# Fitting a nanobody to the strand and loop face of a RelE-type toxin

The target is the mRNA interferase RelE/StbE from Halanaerobiales, and the binder is a nanobody. Residues are numbered sequentially along each chain shown.

Target sequence: MKLKFHPEVKNDIDNLDGSVKPRLKSTLNKIKRSPELGKPLGNKSGIDLSGCLKIYFYRKKYRVVYQIMNEEEVMVWSVGKREDQVVYISAYKRILEKGR

Starting nanobody: EVQLVESGGGLVQPGGSLRLSCAASGFRVLYRRIAWFRQAPGKEREFVAESRLKYSPTYGASVVGRFTMSRDDSKNTVYLQMNSLRAEDTAVYYCAAGDNSPFSKDYEYWGQGTLVTVSS

Folding the sequences together gives this model.
Amino acid sequence: MKLKFHPEVKNDIDNLDGSVKPRLKSTLNKIKRSPELGKPLGNKSGIDLSGCLKIYFYRKKYRVVYQIMNEEEVMVWSVGKREDQVVYISAYKRILEKGR
Amino acid sequence: EVQLVESGGGLVQPGGSLRLSCAASGFRVLYRRIAWFRQAPGKEREFVAESRLKYSPTYGASVVGRFTMSRDDSKNTVYLQMNSLRAEDTAVYYCAAGDNSPFSKDYEYWGQGTLVTVSS
């Protein structure tokens, strides 16, 4: 599987502490090998992430929001802290911008 | 080579049941949006059901509660269980596969169809 990233994910990654970045790298490799292991997202309070998956990392304090496009490609929409709804809002906005 | 092959169609009495299968090759149903459509003579193609990885299937209003879609990812096959069949369910049933991308609503691959006839 090939990972593609929304351009703004660079900022998501740059905002992570240096100690978190190696764990993100490991998690991204897991997604490349077995993207189906993520947990599905849905429509919650008007934020519709149906079709997206999430996977937690770093003691479940962080998560990656991504989408399996087909058998060749996975799109990473956002990365952020688990307790922060910004990760879902960011993914939703990025999907809407690309989907127009 | 990508192929979708439907099977299980046939003649059935009203109130009866049929199970359709859609066997895929050249791609993995696990990573695709898979749908059933149907088309009766002289009518537009009608959405029947759709399945995605880890989501409950969605159904057309005319079949909800009577039809059940399922997947067997290990056999690369999708099923449509049709119960309480009616004369208006008579149609050619098609399996279709599309990308999971939020940017596309199209189905790239289609099967040849399998005929279902509901008649006394």
């Amino acid at each position: 599987m090939k990972l593609k990233f929304h351009p703004e994910v660079k900022n998501d990654i740059d905002n992570l502490d240096g100690s978190v970045k190696p764990r993100l790298k490991s998690t991204l490799n897991k997604i490349k090998r077995s993207p189906e292991l993520g947990k599905p997202l849905g429509n919650k309070s008007g934020i519709d992430l149906s079709g997206c998956l999430k996977i937690y990392f770093y003691r479940k304090k962080y998560r990656v929001v991504y989408q399996i496009m087909n058998e060749e490609e996975v799109m990473v929409w956002s990365v952020g802290k688990r307790e922060d709804q910004v990760v879902y809002i960011s993914a939703y906005k990025r999907i809407l911008e690309k989907g127009r | 080579e990508v192929q979708l092959v439907e099977s299980g169609g046939g003649l059935v009495q009203p109130g009866g049941s049929l199970r359709l299968s859609c066997a895929a090759s050249g791609f993995r149903v696990l990573y695709r949006r898979i749908a059933w459509f149907r088309q009766a003579p002289g009518k537009e193609r009608e959405f029947v059901a759709e399945s995605r990885l880890k989501y409950s299937p969605t159904y057309g209003a005319s079949v909800v509660g009577r039809f059940t879609m399922s997947r067997d990812d290990s056999k690369n096959t999708v099923y449509l269980q049709m119960n309480s069949l009616r004369a208006e369910d008579t149609a050619v049933y098609y399996c279709a596969a599309g990308d999971n991308s939020p940017f596309s609503k199209d189905y790239e691959y289609w099967g040849q169809g399998t005929l279902v006839t509901v008649s006394s």

## The site

The nanobody sits on a mixed surface of the target. Strand residues Q67 to N70 run through the middle, with E71 just beyond them. M1, P35 and E36 lie to one side, the loop residues P40, L41 and S50 to C52 form a shoulder, and W77, K98 and G99 lie near the far end.

In the starting design, CDR1 placed Y31 against M1, P35, I68, N70 and E71, with a hydrogen bond to E36, while R32 formed a salt bridge with E71. CDR2 covered the shoulder through K54 and Y55. In CDR3, N100 paired with the strand at M69, and P102 and F103 covered the far end.

The structures and the outcomes described here are all computed from models of the target and binder together; none was measured.

## CDR1 and CDR2 around E36

Round 1 combined the substitutions L30F, K54R and Y55K. Predicted binding was weaker, and the starting design remained the parent. L30 had rested on target E36, K54 had bonded to the backbone of E36 and G38, and Y55 had covered P40, L41, S50 and G51. The model gave no reliable placement for the replacements. Trading an aromatic ring for a charged chain at 55 may have contributed, but the three changes cannot be separated.

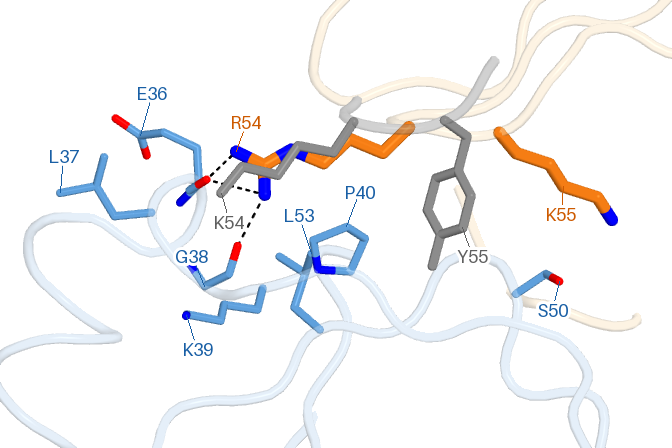
Close-up of K54R and Y55K, with the old side chains in gray, the new ones in orange and target residues, including E36, P40 and S50, in blue. Here and below, any dashes link polar atoms that lie close in one sampled model; a bond that most other predictions lack is treated as absent in the text.

Round 2 tested Y31W. It was inferior by the score, so Y31 stayed. The tyrosine had touched five target residues and hydrogen-bonded to E36; the tryptophan's position could not be modeled dependably. Tryptophan is larger and lacks the hydroxyl, which may have cost more here than its extra ring surface returned.

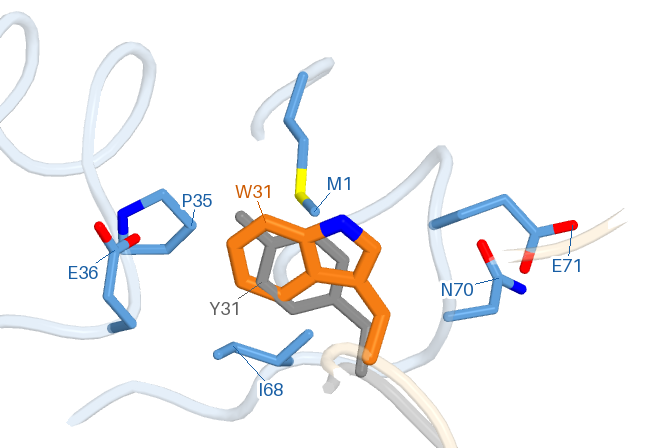
Close-up of Y31W beside target residues M1, P35, E36, I68, N70 and E71.

Round 3 brought together Y31I, L53I and N100R. This was predicted to impair binding badly, and the parent was unchanged. Isoleucine at 31 has neither ring nor hydroxyl, and arginine at 100 replaced an asparagine whose side chain had bonded to the backbone of I68. Either loss could plausibly hurt, as could the change at L53, which had rested on E36. With no trustworthy pose, the blame cannot be divided.

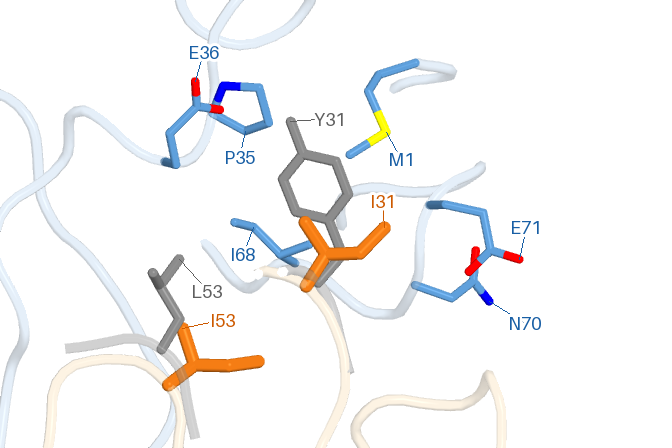
Close-up of Y31I and L53I, laid onto the earlier design's pose, near target residues M1, P35, E36 and I68.

## R32 at E71, and Y55 on the shoulder

Round 4 made one substitution, R32Y. Predicted binding was far weaker, and R32 was kept. The arginine had paired its positive charge with target E71 and lain against N70. Tyrosine carries no such charge, which probably explains much of the drop, although its own pose was uncertain.

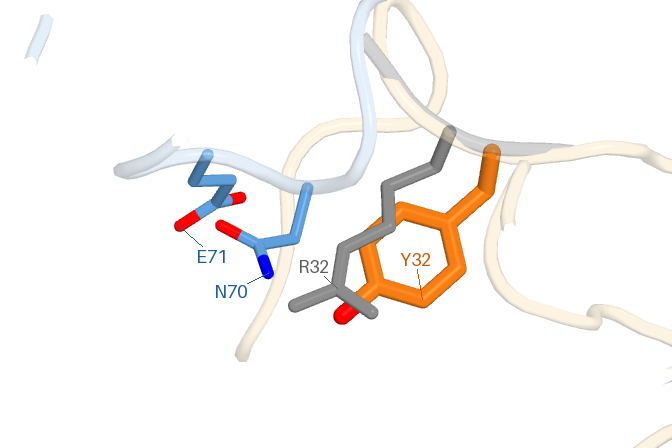
Close-up of R32Y near target residues N70 and E71.

Round 5 was Y55G. The variant was inferior by the score and was not carried forward. Y55 had covered P40, L41, S50 and G51, and its side chain had bonded to the backbone of L41, G51 and C52. Glycine has no side chain to do any of this, and it may also have loosened the loop.

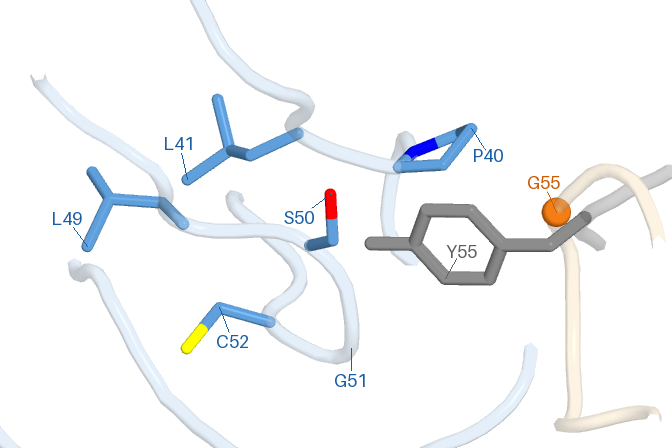
Close-up of Y55G at the target's shoulder, including P40, L41, S50, G51 and C52.

Round 6 joined L30K, R52K and Y55L. Binding was predicted to be impaired, so the parent stood. Leucine at 55 is greasy but cannot replace tyrosine's hydrogen bonds, one possible reason for the result. R52 had only grazed S50 and G51, and L30 had touched E36. The new poses were unreliable, and no single change can be held responsible.

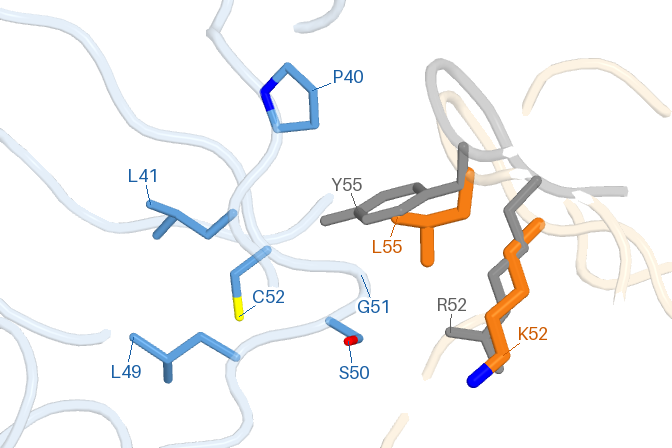
Close-up of Y55L and R52K near target residues P40, L41, S50, G51 and C52.

Round 7 put R32Y together with D99S and S104D. By the score it was far inferior, and none of the three was kept. R32Y had already done great predicted harm alone, so losing the charge opposite E71 may account for much of this. D99 had hydrogen-bonded to N70, while S104 had no steady contact; their shares remain unknown.

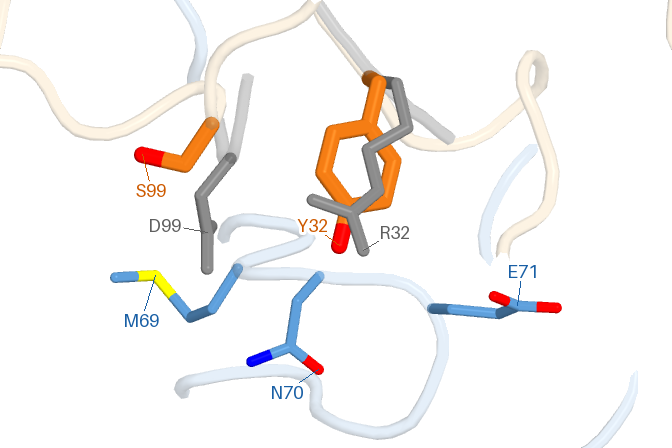
Close-up of R32Y and D99S beside target residues M69, N70 and E71.

Round 8 returned to the same arginine with R32Q. Predicted binding was weaker, and the parent kept its arginine. Glutamine is polar but neutral, so it cannot form the salt bridge to E71. That fits the result, though the model offered no dependable pose to confirm it.

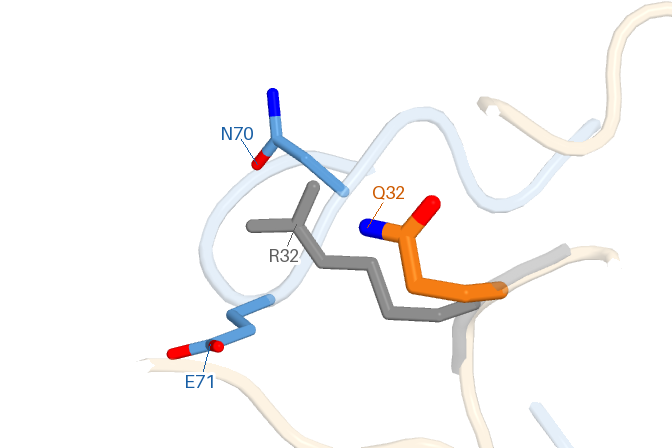
Close-up of R32Q near target residues N70 and E71.

## The CDR3 tip and its surroundings

Round 9 introduced S101Y. It was predicted to improve binding greatly and became the new parent. S101 had made only slight contact with Q67 and M69. Y101 lay against target residues M69, E73 and R100 and hydrogen-bonded to E73, while neighboring P102 shifted from Q67 to W77. The likely gain is a broad ring and a hydroxyl where serine offered little surface.

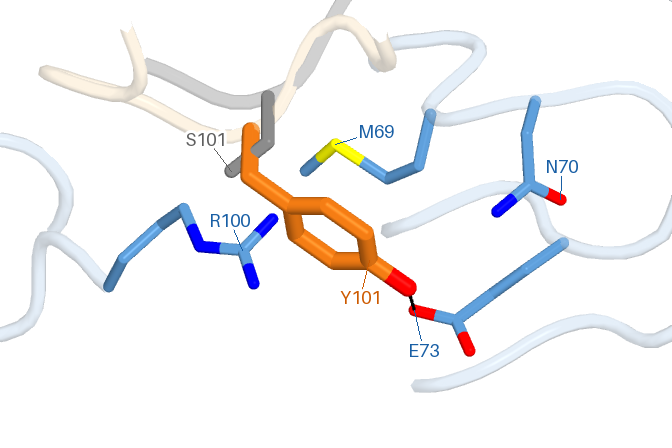
Close-up of S101Y beside target residues M69, N70, E73 and R100.

Round 10 stacked Y31F, Y101F and F103L on that parent. Predicted binding was far weaker, and all three were dropped. F31 kept M1, I68 and E71 but lost the hydrogen bond to E36; F101 kept M69 but lost the one to E73. L103 merely grazed L96, where F103 had covered L96 and G99. Removing two hydroxyls beside acidic residues is a plausible cause, but the trio was never split.

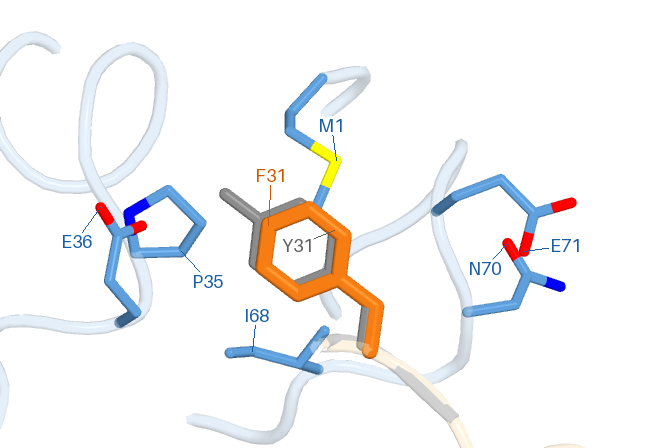
Close-up of Y31F near target residues M1, P35, E36, I68, N70 and E71.

Round 11 set R32D against the parent. The variant was far inferior by the score, and R32 remained. This swap put a negative charge where a positive one had paired with E71, so repulsion between like charges is the natural inference. The modeled pose was not dependable.

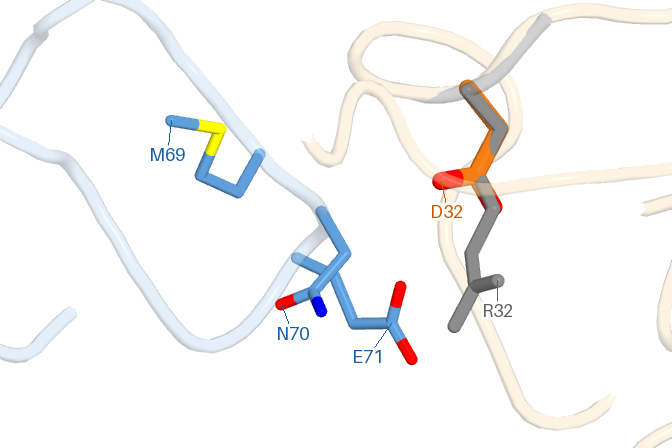
Close-up of R32D, laid onto the earlier design's pose, near target residues M69, N70 and E71.

Round 12 enlarged three positions at once: L30F, Y55W and F103W. Binding was predicted to be impaired, and the parent held. F30 still met E36. W55 gained C52 and target L53 but kept only the backbone bond to L41, and W103 moved from L96 and G99 to K98. Y31 also lost its contact and hydrogen bond with E36. The added bulk may have disturbed that neighbor, though which change did so is unclear.

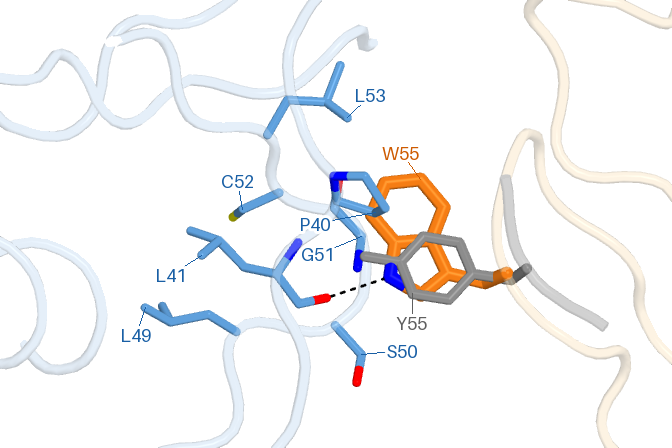
Close-up of Y55W beside target residues P40, S50, G51, C52 and L53.

Round 13 was S104F. Predicted binding was far weaker, so the serine stayed. S104 had barely met target R100, and the model found no reliable home for the phenylalanine. The contacts do not explain so large a drop; crowding by the bulky ring is only a possibility.

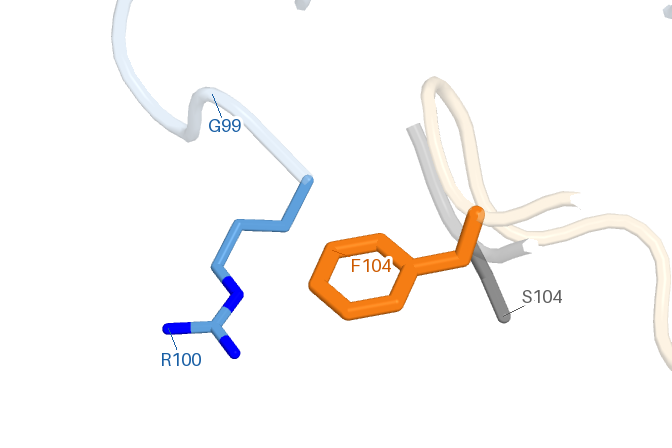
Close-up of S104F near target residues G99 and R100.

Round 14 tried Y55A. It came out about level with the parent and was not adopted. A55 made no steady contact, so the tyrosine's packing on the shoulder and its three backbone bonds vanished at no clear predicted cost. Those contacts may be worth less than they look. Glycine had scored worse here, but in the earlier parent; its greater flexibility may be part of the difference.

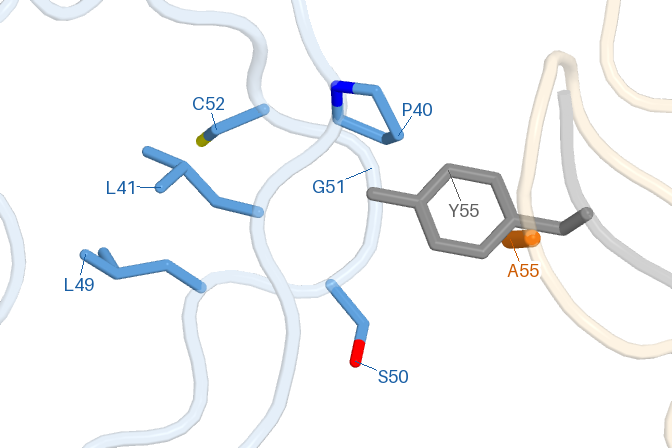
Close-up of Y55A at the target's shoulder, including P40, S50, G51 and C52.

Round 15 made F103G. Predicted binding was essentially unchanged, and F103 was retained. The phenylalanine's contact with L96 and G99 shrank to a light touch on G99, while Y55 gained L41 and P102 gained K98. Those small gains may have offset the lost ring.

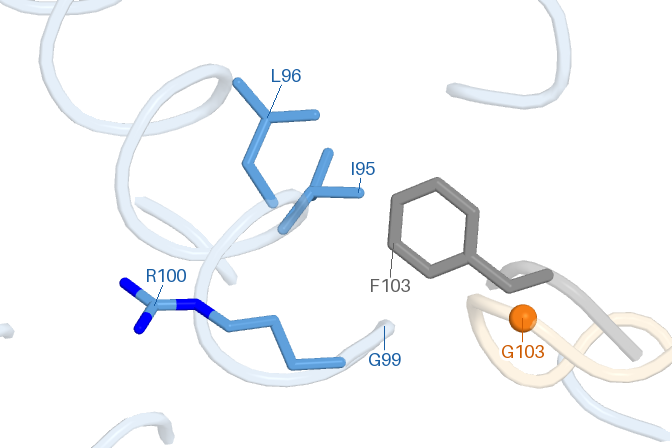
Close-up of F103G near target residues I95, L96, G99 and R100.

## F27, the CDR2 turn and Y31

Round 16 substituted F27N. By the score it was superior, and it was carried forward. Residue 27 only skimmed E71 before and after, so its own contacts do not explain the gain. Nearby, R28 picked up M1 and E71 and R32 picked up N70, while Y31 gave up E36 and N70 as packing partners. A small polar residue may let CDR1 settle differently.

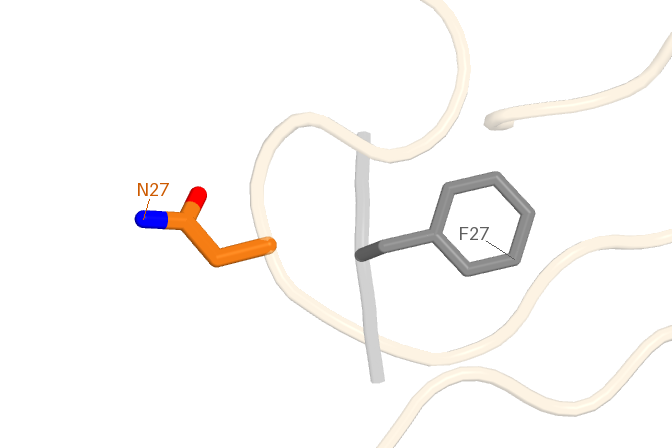
Close-up of F27N, with the old binder laid onto the new pose and no target residue near enough to be drawn.

Round 17 tested K54A in the new parent. Predicted binding was weaker, and K54 stayed. The lysine had bonded to the backbone of E36 and G38 and lain against P40 and target L53; A54 kept only P40. Losing the long polar chain is a sufficient explanation here.

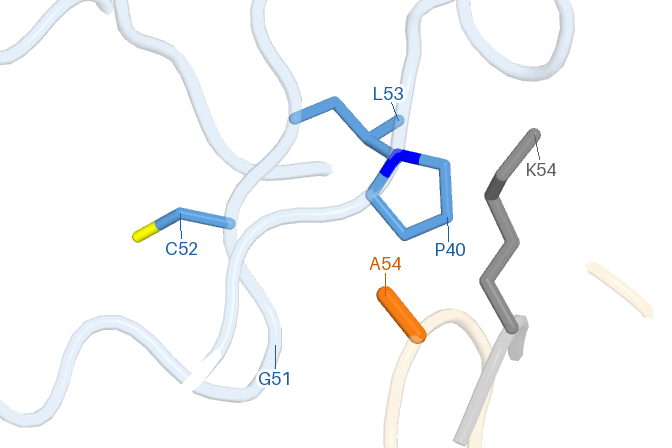
Close-up of K54A, with the old binder laid onto the new pose, near target residues P40, G51, C52 and L53.

Round 18 used K54A again, now with Y55A and F103G. The combination was predicted to improve binding, and all three substitutions entered the parent. A54 now met P40, G51 and target L53, and its backbone paired with that of G51. A55 touched S50, R52 bonded to the S50 backbone, and Y31 regained N70. Two small residues may let CDR2 sit closer to the shoulder. K54A had failed alone, so the benefit seems to depend on the company it keeps, and no one change earns the credit.

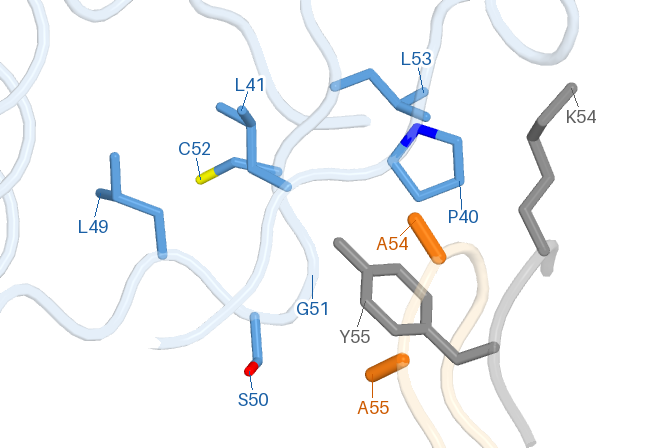
Close-up of K54A and Y55A beside target residues P40, S50, G51, C52 and L53.

Round 19 revisited Y31W. The score barely moved, and tyrosine was kept. W31 held M1, P35, E36 and I68 but lost N70, E71 and the hydrogen bond to E36. Its larger ring may have compensated in this parent, as it had not in the first.

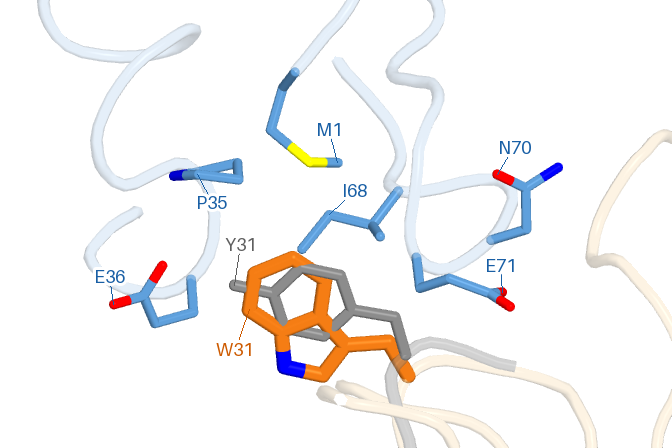
Close-up of Y31W near target residues M1, P35, E36, I68, N70 and E71.

The best design overall was therefore the product of round 18. It carries F27N, K54A, Y55A, S101Y and F103G, and its predicted binding is far stronger than that of the starting nanobody.

Final nanobody: EVQLVESGGGLVQPGGSLRLSCAASGNRVLYRRIAWFRQAPGKEREFVAESRLAASPTYGASVVGRFTMSRDDSKNTVYLQMNSLRAEDTAVYYCAAGDNYPGSKDYEYWGQGTLVTVSS

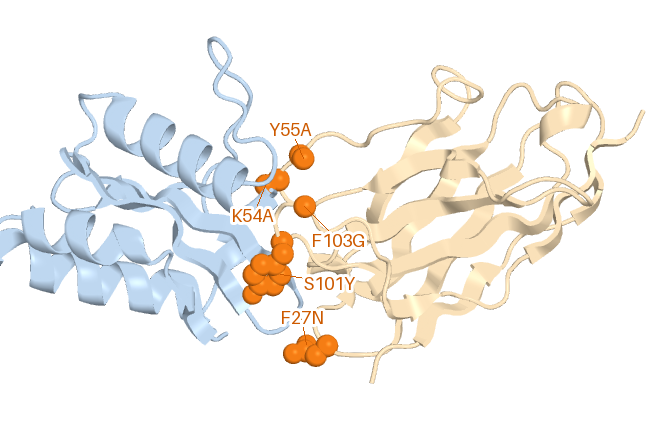
The whole final complex, with the target in pale blue, the binder in pale orange and the side chains that differ from the start as orange spheres.

## What this target wants from a binder

The predictions favor a positive charge at binder position 32, facing target E71. Tyrosine, glutamine and aspartate all scored worse there, the neutral glutamine less severely than the other two. Lysine was not tried.

At 101, they favor a large aromatic residue with a hydroxyl, able to cover M69 and reach E73. Tyrosine far outscored serine; phenylalanine did poorly, but only alongside other changes. At 31, a broad aromatic suits the surface formed by M1, P35 and I68. Tyrosine is the safer choice, since tryptophan lost in one parent and tied in another.

N100 pairs with the strand at I68 and M69 and is worth keeping, although its replacement was tested only in a group. On the shoulder around P40, S50 and G51, small residues at 54 and 55 worked together with glycine at 103, whereas alanine at 54 alone did not. Such positions are best varied jointly.

What to avoid is a neutral or acidic residue facing E71, and a bulky ring at 104. Substitutions at 30 appeared only in losing groups, so that position remains unresolved. Asparagine at 27 helped without a clear contact to explain it, a reminder that residues at the rim can matter too.